# Side-chain substitutions in a minibinder against a cyclic nucleotide-binding domain

The site posed a problem of mixed chemistry. Aliphatic and aromatic side chains from the target's helices and strands lay beside several arginines and a few acidic residues, so a binder had to cover nonpolar surface while accommodating charges and backbone groups that would otherwise face water. The target was a cyclic nucleotide-binding domain-containing protein from Rhodospirillales, and the starting design was a 79-residue minibinder.

Target sequence: MDPDALRTIVGCCANAVYHPGDYIFREGEAADNFYLIRHGLVALEIHVPQGPPIVVETLEAGDIFGWSWLIPPYRWTSDARASEQVRLLKLDGACLRGKMESDRSLGYEIYKRFVPIMARRLASTRMRIVELATEPAVTPRHKG

Starting binder sequence: SDAAFRAELAAVEHMPVAELRRRLRHIDVSEPPETGVRDGRLVPLDPSGWADLSEEERLRRVLANTLSLLQYYFPRMLQ

Predicted complex (target, then binder):
Amino acid sequence: MDPDALRTIVGCCANAVYHPGDYIFREGEAADNFYLIRHGLVALEIHVPQGPPIVVETLEAGDIFGWSWLIPPYRWTSDARASEQVRLLKLDGACLRGKMESDRSLGYEIYKRFVPIMARRLASTRMRIVELATEPAVTPRHKG
Amino acid sequence: SDAAFRAELAAVEHMPVAELRRRLRHIDVSEPPETGVRDGRLVPLDPSGWADLSEEERLRRVLANTLSLLQYYFPRMLQ
């Protein structure tokens, strides 16, 4: 492992601020970044053609989101929306992918961190499917 | 390790300004960091006095804060 690894990653970082209702990313857009939540709430949403979006999960400070930058074709498969003012650390995926190719130990640690994030998203999506399949009417409101 | 991470933080104090700027080239230091890490937890930071700091002081504080955040989100990245 390069002993300067964290300082190297800093070169791929930018601040980002979003206001309530802003979309951080939309489904189908190029997935060029991932995000660390420093403050605020982010809703991960699935767009439906006829109705309000379905909220899969609400994320908070300490959460990481946005894993599509790791997987071809590198396009977002959901929306991310700020539920209140959100302050993020934004990681440039193209920048980081280049460093991961030069440093396989860095690449291992990045993938290892993202695997549980993907698993949690899958579990949350499955819970939403069960909830919708057992409700008399489909609603994007709070579950119980 | 904690020792490796503490060494990284200590190095920030003596880092040349040109290197600070290079590493933080995409981070706007006009905004104070609002969130730090203490005892393994995210904590709020007091933003007061940010406008009174020199660019160099802001760069050092932002770099140290960013390193702490990266360590928080990616533990054990330094071995």

None of these binders was made or assayed, and every structure and binding effect described here is a prediction. Each variant was built on the running best and compared with it. All substitutions were in the binder.

## p.Leu70Met

Leu70, in the binder's third helix, packed against target Ile9, Val10 and Cys13. The calculation disfavored methionine in its place. Met70 kept Ile9 and Cys13 and reached Leu36 and Leu89, but left Val10, while binder Arg25 lost its hydrogen bond to the backbone of target Gly11. The longer, more flexible chain may have fitted less snugly than branched leucine, despite its reach.

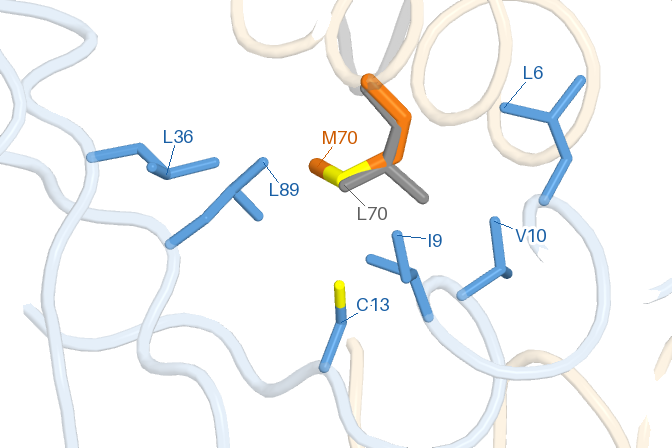
The p.Leu70Met substitution, with the old side chain in gray, the new one in orange, and target residues including Ile9, Val10, Cys13, Leu36 and Leu89 in blue. In every panel, a dashed line is a polar contact in that particular model; the text goes by what most predictions agree on, which may be fewer bonds.

## p.Leu69Tyr

The adjacent Leu69 rested on target Arg38. This variant was also disfavored. Tyr69 retained that packing and added a hydrogen bond to the Arg38 backbone, and binder Asn65 gained one to the same arginine. The contacts did not explain the result, although new hydrogen bonds need not repay the cost of taking polar groups out of water.

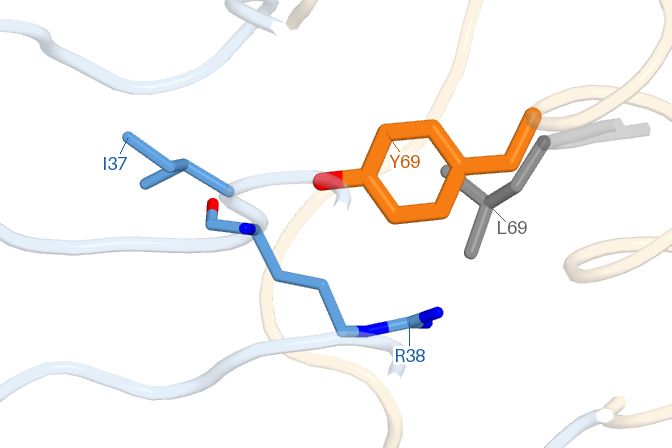
The p.Leu69Tyr substitution beside target Ile37 and Arg38.

## p.Gln71Lys

Gln71, also in the third helix, lay against target Leu6. Lysine was favored by the calculation, and this variant became the running best. Lys71 only grazed Leu6, but binder Met77 gained packing on target Met1 and Glu109, even as binder Arg76 approached the like charge of target Lys112. The benefit may have been indirect, arising from a resettling of the loop after the helix.

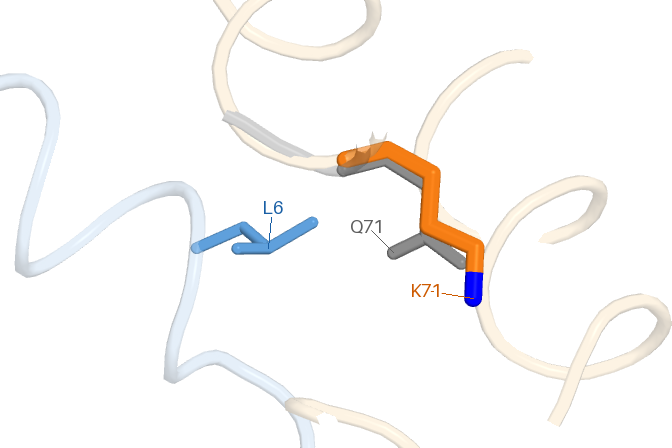
The p.Gln71Lys substitution near target Leu6.

## p.Leu63Ala

Earlier in that helix, Leu63 touched target Val10. Shortening it to alanine left the prediction essentially unchanged, so leucine was retained. Ala63 had no persistent target contact, while binder Glu8 and Ala11 gained contacts around target Asp4, Leu6 and Arg7. Either the Val10 contact mattered little or these gains offset its loss.

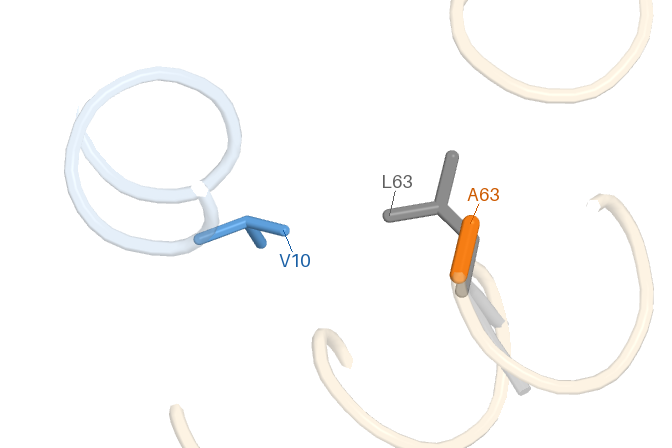
The p.Leu63Ala substitution with target Val10.

## p.Phe5Leu + p.His26Phe + p.Leu70Trp

Phe5 in the binder's first helix covered target Leu6, the loop residue His26 met Ala14, and Leu70 occupied the patch around Ile9 and Cys13. The calculation strongly disfavored the combination. No reliable bound arrangement emerged, so new contacts could not be assigned. Tryptophan may have been too bulky for position 70, but its effect was inseparable from the other substitutions.

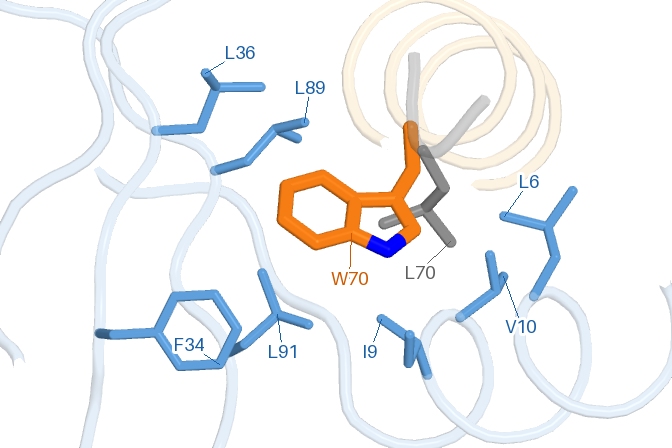
The p.Leu70Trp substitution among target residues including Ile9, Val10, Leu36 and Leu89.

## p.His26Glu + p.Leu78Thr

His26 leaned on target Ala14, and Leu78, near the binder's C-terminus, on Leu6. This pair was disfavored. Glu26 merely skimmed Gly11, Cys13, Ala14 and Asn15, whereas Thr78 still reached Leu6, and binder Arg25 stopped packing on Gly11. A carboxylate with no positive partner, or a smaller and more polar cover for Leu6, could each have been responsible.

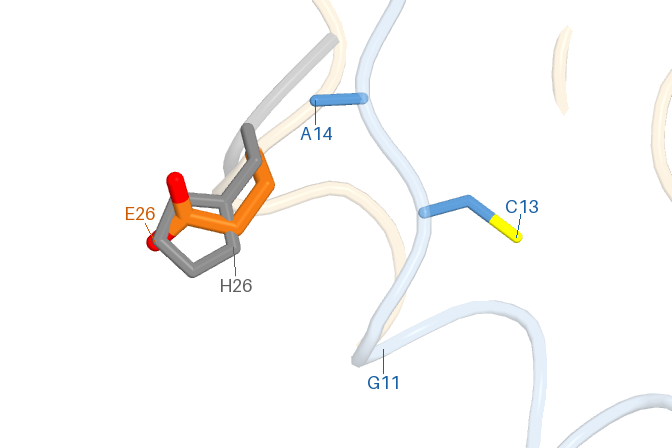
The p.His26Glu substitution beside target Gly11, Cys13 and Ala14.

## p.Ile27Phe + p.Met77Leu

Both substitutions fell in binder loops. Ile27 contacted target Cys13 and Ala14, while Met77 lay among Met1, Leu6, Ile9, Leu106 and Glu109. The calculation favored the pair, and both joined Lys71 in the running best.

Phe27 extended its packing to Asn15 and Leu89, and Leu77 kept the methionine's partners except Ile9. Binder Asp28 formed a backbone hydrogen bond with target Asn15, and binder Glu31 gained a hydrogen bond to Asn15 and a salt bridge to Arg38, though Glu34 lost its bridge to Arg87. The broad ring plausibly seated its loop against the target strand, but neither substitution was tried alone.

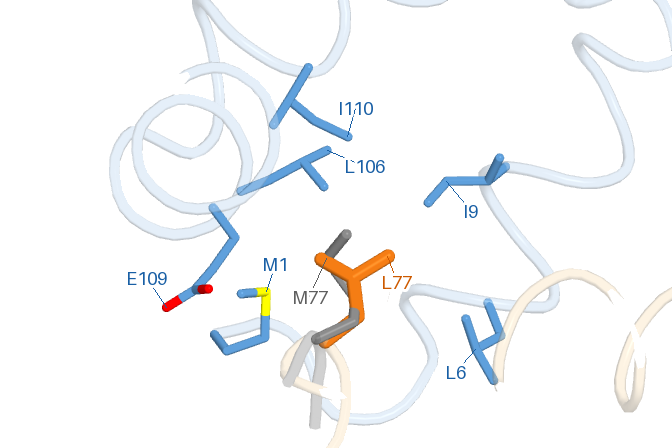
The p.Met77Leu substitution among target residues including Met1, Leu6, Ile9, Leu106 and Glu109.

## p.Leu67Met

From the third helix, Leu67 packed on target Leu6 and Arg7. Methionine was neither favored nor disfavored, and was not carried forward. It kept the same partners, suggesting that another nonpolar chain of similar size could serve here. Elsewhere, binder Glu34 regained its salt bridge to target Arg87, while Asp28 and Glu31 lost their hydrogen bonds to Asn15.

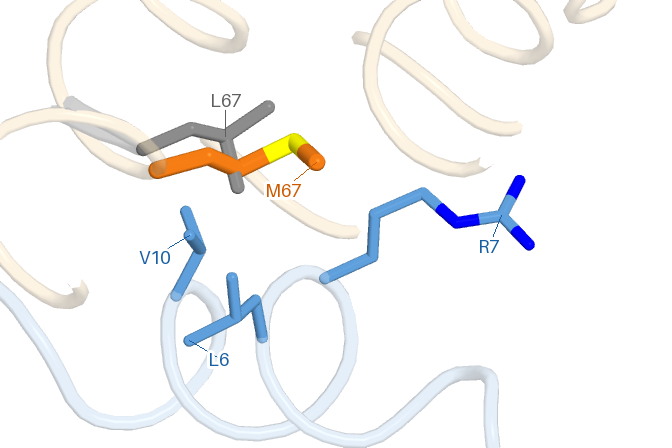
The p.Leu67Met substitution with target Leu6, Arg7 and Val10.

## p.Phe74Asp

Just beyond the third helix, Phe74 nestled among target Phe34, Leu36, Ile64, Ile110 and Arg113. Aspartate was heavily disfavored by the calculation. Asp74 formed a salt bridge with Arg113 and a hydrogen bond to the Met1 backbone, but gave up all of the ring's packing. These polar contacts apparently could not make up for vacating a largely hydrophobic pocket.

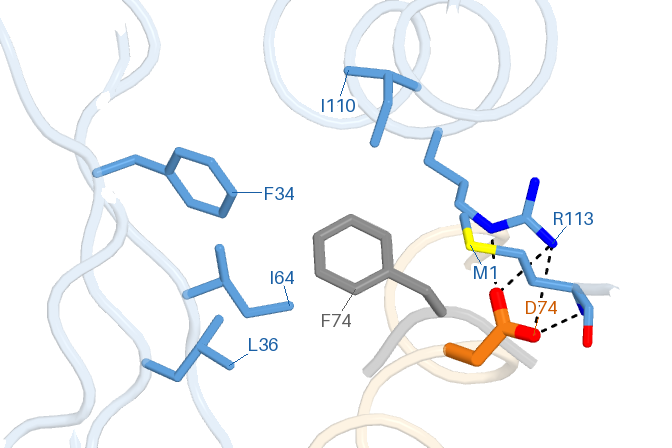
The p.Phe74Asp substitution with target Met1, Phe34, Leu36, Ile64, Ile110 and Arg113.

## p.Leu67Arg + p.Arg76Leu + p.Leu78Tyr

Leu67 contacted target Leu6 and Arg7, and Leu78 also met Leu6. Arg76, in the binder's last loop, formed a salt bridge with target Glu109 while lying near Lys112. Together, the substitutions were disfavored.

Arg67 and Leu76 made only glancing contacts, although Tyr78 stayed on Leu6. Binder Phe5 left Leu6, and the salt bridges from binder Glu8 to target Arg7 and from binder Arg23 to target Asp4 disappeared. A positive charge probably suited the neighborhood of Leu6 and Arg7 poorly, but losing the Glu109 bridge could also have counted.

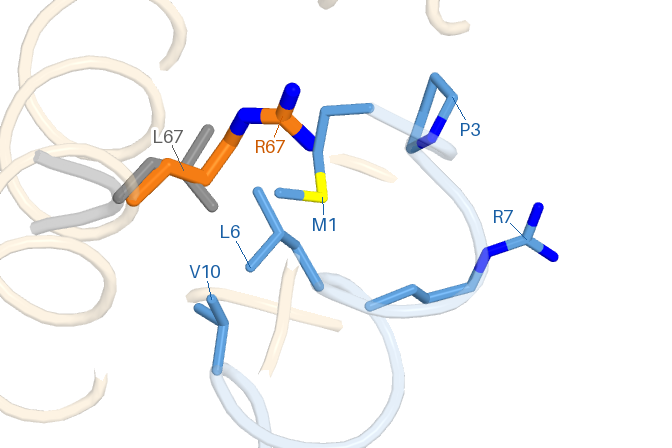
The p.Leu67Arg substitution near target Pro3, Leu6, Arg7 and Val10.

## p.Leu67Ile + p.Phe74Val + p.Leu77Val

Leu67 sat on target Leu6 and Arg7, Phe74 filled the pocket lined by Phe34, Leu36, Ile64 and Ile110, and Leu77 touched Met1, Leu6, Leu106 and Glu109. The calculation disfavored this variant by a wide margin. Ile67 preserved its partners, but Val74 reached only Met1 and Arg113, and Val77 just brushed Lys112. The valines seemed too short to replace the lost packing, though no substitution was isolated.

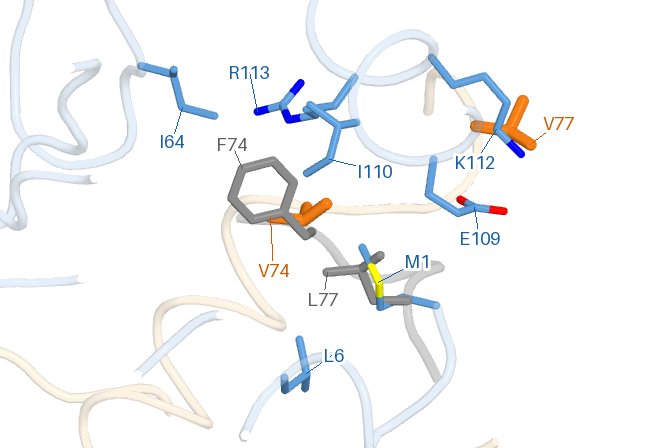
The p.Phe74Val + p.Leu77Val substitutions among target residues including Met1, Ile64, Ile110, Lys112 and Arg113.

## p.Arg25Ala + p.Leu63Gln

The binder's loop residue Arg25 packed on target Gly11 and hydrogen-bonded to its backbone, while Leu63 met Val10. The outcome was unfavorable. Ala25 made no lasting contact, Gln63 still touched Val10, and binder Asp28 and Glu31 lost their hydrogen bonds to target Asn15. Since position 63 had tolerated alanine, removing Arg25 was the likelier cause, although a polar amide against Val10 might carry its own cost.

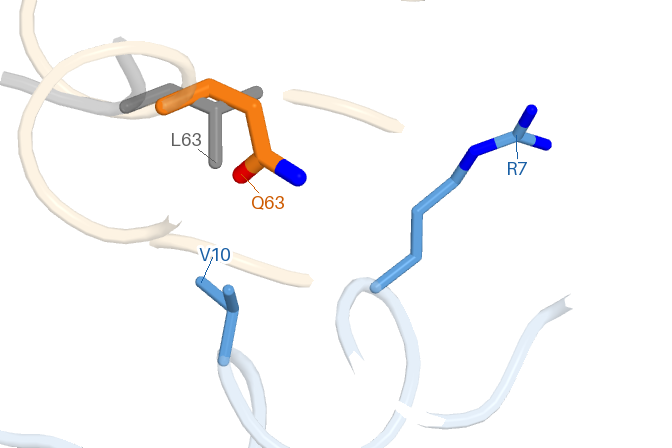
The p.Leu63Gln substitution with target Arg7 and Val10.

## p.Met15Tyr + p.Glu31Asn + p.Phe74Trp

All of these lay in binder loops. Met15 packed on target Arg7, Glu31 hydrogen-bonded to Asn15 and paired with Arg38 and Arg87, and Phe74 occupied its hydrophobic pocket. This set was strongly disfavored, and the calculation found no dependable placement for the binder. Tryptophan might have overfilled the pocket, and asparagine could not have preserved the salt bridges, but the cause remained unresolved.

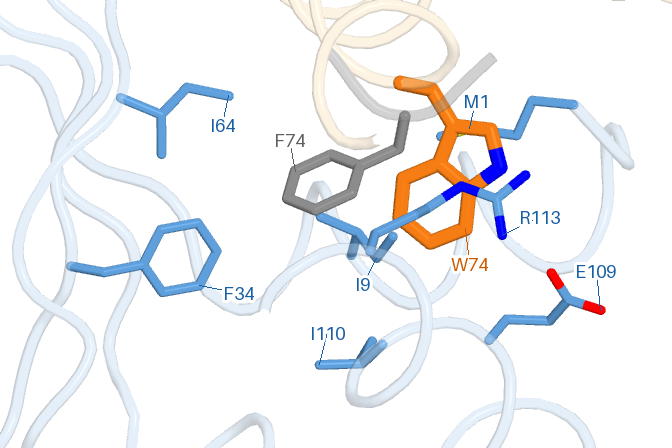
The p.Phe74Trp substitution with target residues including Phe34, Ile64, Ile110 and Arg113.

## p.Glu34Gln + p.Leu63Ile + p.Arg76Lys

The binder's loop residue Glu34 packed on target Arg38, His39 and Arg87 and formed a salt bridge with Arg38. Leu63 contacted Val10, and Arg76 paired with Glu109 close to Lys112. The calculation favored the combination, which was carried forward whole as the running best.

Gln34 kept only its packing on Arg87, Ile63 stayed on Val10, and Lys76 scarcely reached Met1 and Glu109. Binder Glu8, Ala11 and Val12 gained packing on target Arg7 as Met15 withdrew, and binder Arg23 no longer sat close to that arginine's charge. Less repulsion and a better-seated first helix may have outweighed the lost salt bridges, but no single substitution could be credited.

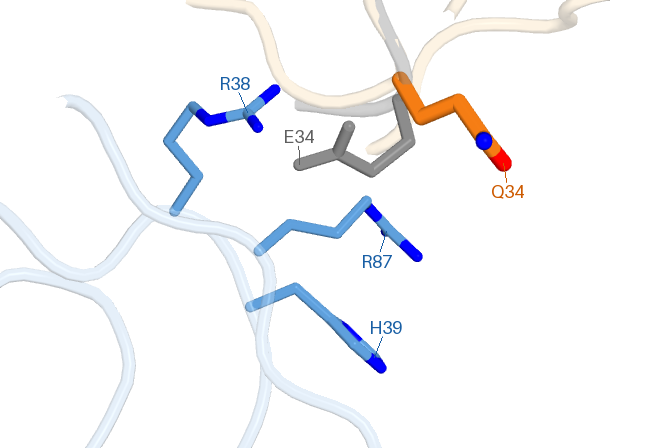
The p.Glu34Gln substitution beside target Arg38, His39 and Arg87.

## p.Thr66Phe

Thr66, in the third helix, contacted target Cys13 and Leu89. Phenylalanine was disfavored here. Its ring kept both partners and added Val10, but binder Glu8 lost its packing on target Asp4 and its hydrogen bonds to the Ala5 and Leu6 backbone. The extra bulk may have shifted the binder, trading a local gain for a loss at the first helix.

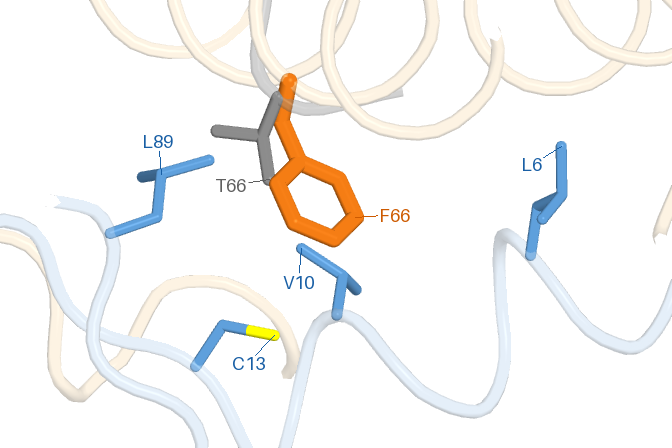
The p.Thr66Phe substitution with target Leu6, Val10, Cys13 and Leu89.

## p.Arg25Glu

In the running best, Arg25 had only a marginal contact with target Gly11. The calculation disfavored reversing its charge. Glu25 had no stable target partner, and binder Glu31 lost its contacts with Asn15 and its salt bridge to Arg38. The Asn15 hydrogen bonding had also suffered in the alanine-containing variant, so Arg25 may have helped to organize this binder loop.

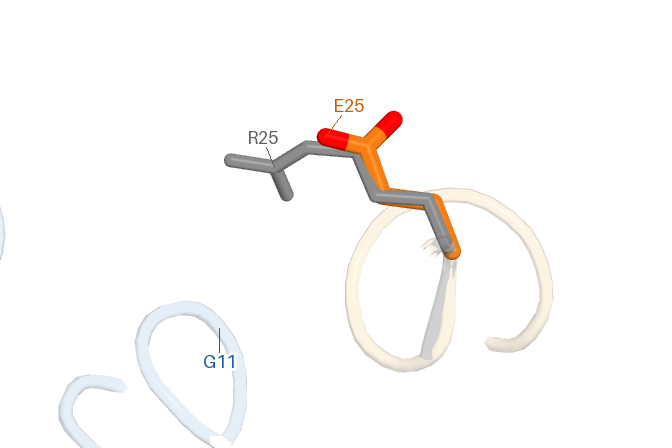
The p.Arg25Glu substitution near target Gly11.

## p.Ala11Phe + p.Leu67Ile + p.Lys76Arg

Ala11 in the first helix touched target Arg7, Leu67 covered Leu6 and Arg7, and Lys76 grazed Met1 and Glu109. The variant was sharply disfavored. Phe11 remained on Arg7, Ile67 lost Leu6, and Arg76 lay near the like charge of target Lys112. Binder Glu8 again lost its hydrogen bonds to the target backbone. Crowding by Phe11, the altered branching of Ile67 and charge repulsion were all possible causes.

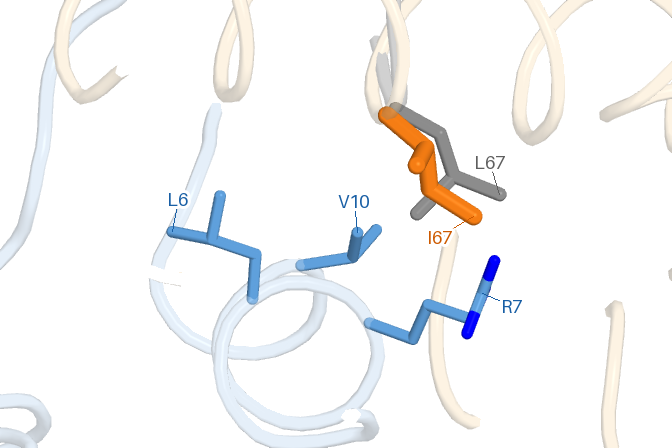
The p.Leu67Ile substitution with target Leu6, Arg7 and Val10.

## The resulting design

The best design overall carried p.Ile27Phe + p.Glu34Gln + p.Leu63Ile + p.Gln71Lys + p.Arg76Lys + p.Met77Leu. The calculation strongly favored it over the start and modelled its interface with confidence.

Final binder sequence: SDAAFRAELAAVEHMPVAELRRRLRHFDVSEPPQTGVRDGRLVPLDPSGWADLSEEERLRRVIANTLSLLKYYFPKLLQ

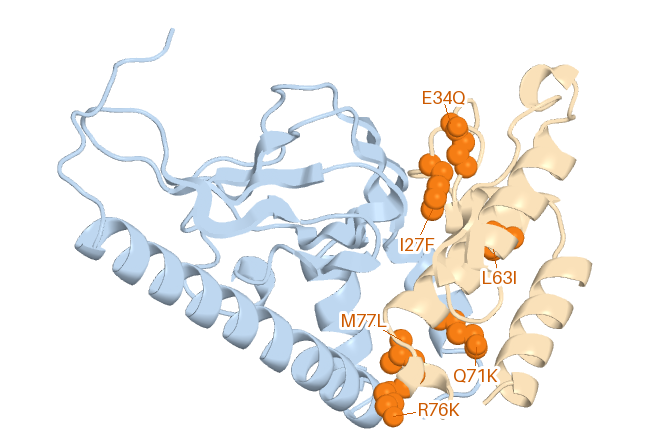
The whole final complex, with the target in pale blue, the binder in pale orange and the side chains that differ from the start as orange spheres.

## What the predictions favored at this site

The predictions favored a hydrophobic center with closely matched side chains. Binder Phe74 filled the pocket of target Phe34, Leu36, Ile64 and Ile110, and every variant replacing it was strongly disfavored, although only aspartate was tried alone. Leucine at binder position 70 suited target Ile9 and Cys13. Binder Tyr73, never varied, combined packing with hydrogen bonds to the target backbone. Target Leu6 was covered by binder Phe5, Leu67, Leu77 and Leu78, with methionine tolerated at position 67.

At the edges, the preferred design placed binder Phe27 across target Cys13 to Asn15, Glu31 between Asn15 and Arg38, and Glu8 against Arg7 and the adjacent backbone. It kept Arg25 and had lysine at position 71, although neither made much direct contact. Position 63 could be shortened with little predicted effect.

The calculations argued against tyrosine at binder position 69, phenylalanine at 66, methionine at 70, glutamate at 25 and, less certainly, isoleucine or arginine at 67. Above all, they disfavored exchanging the nonpolar packing of Phe74 for a salt bridge.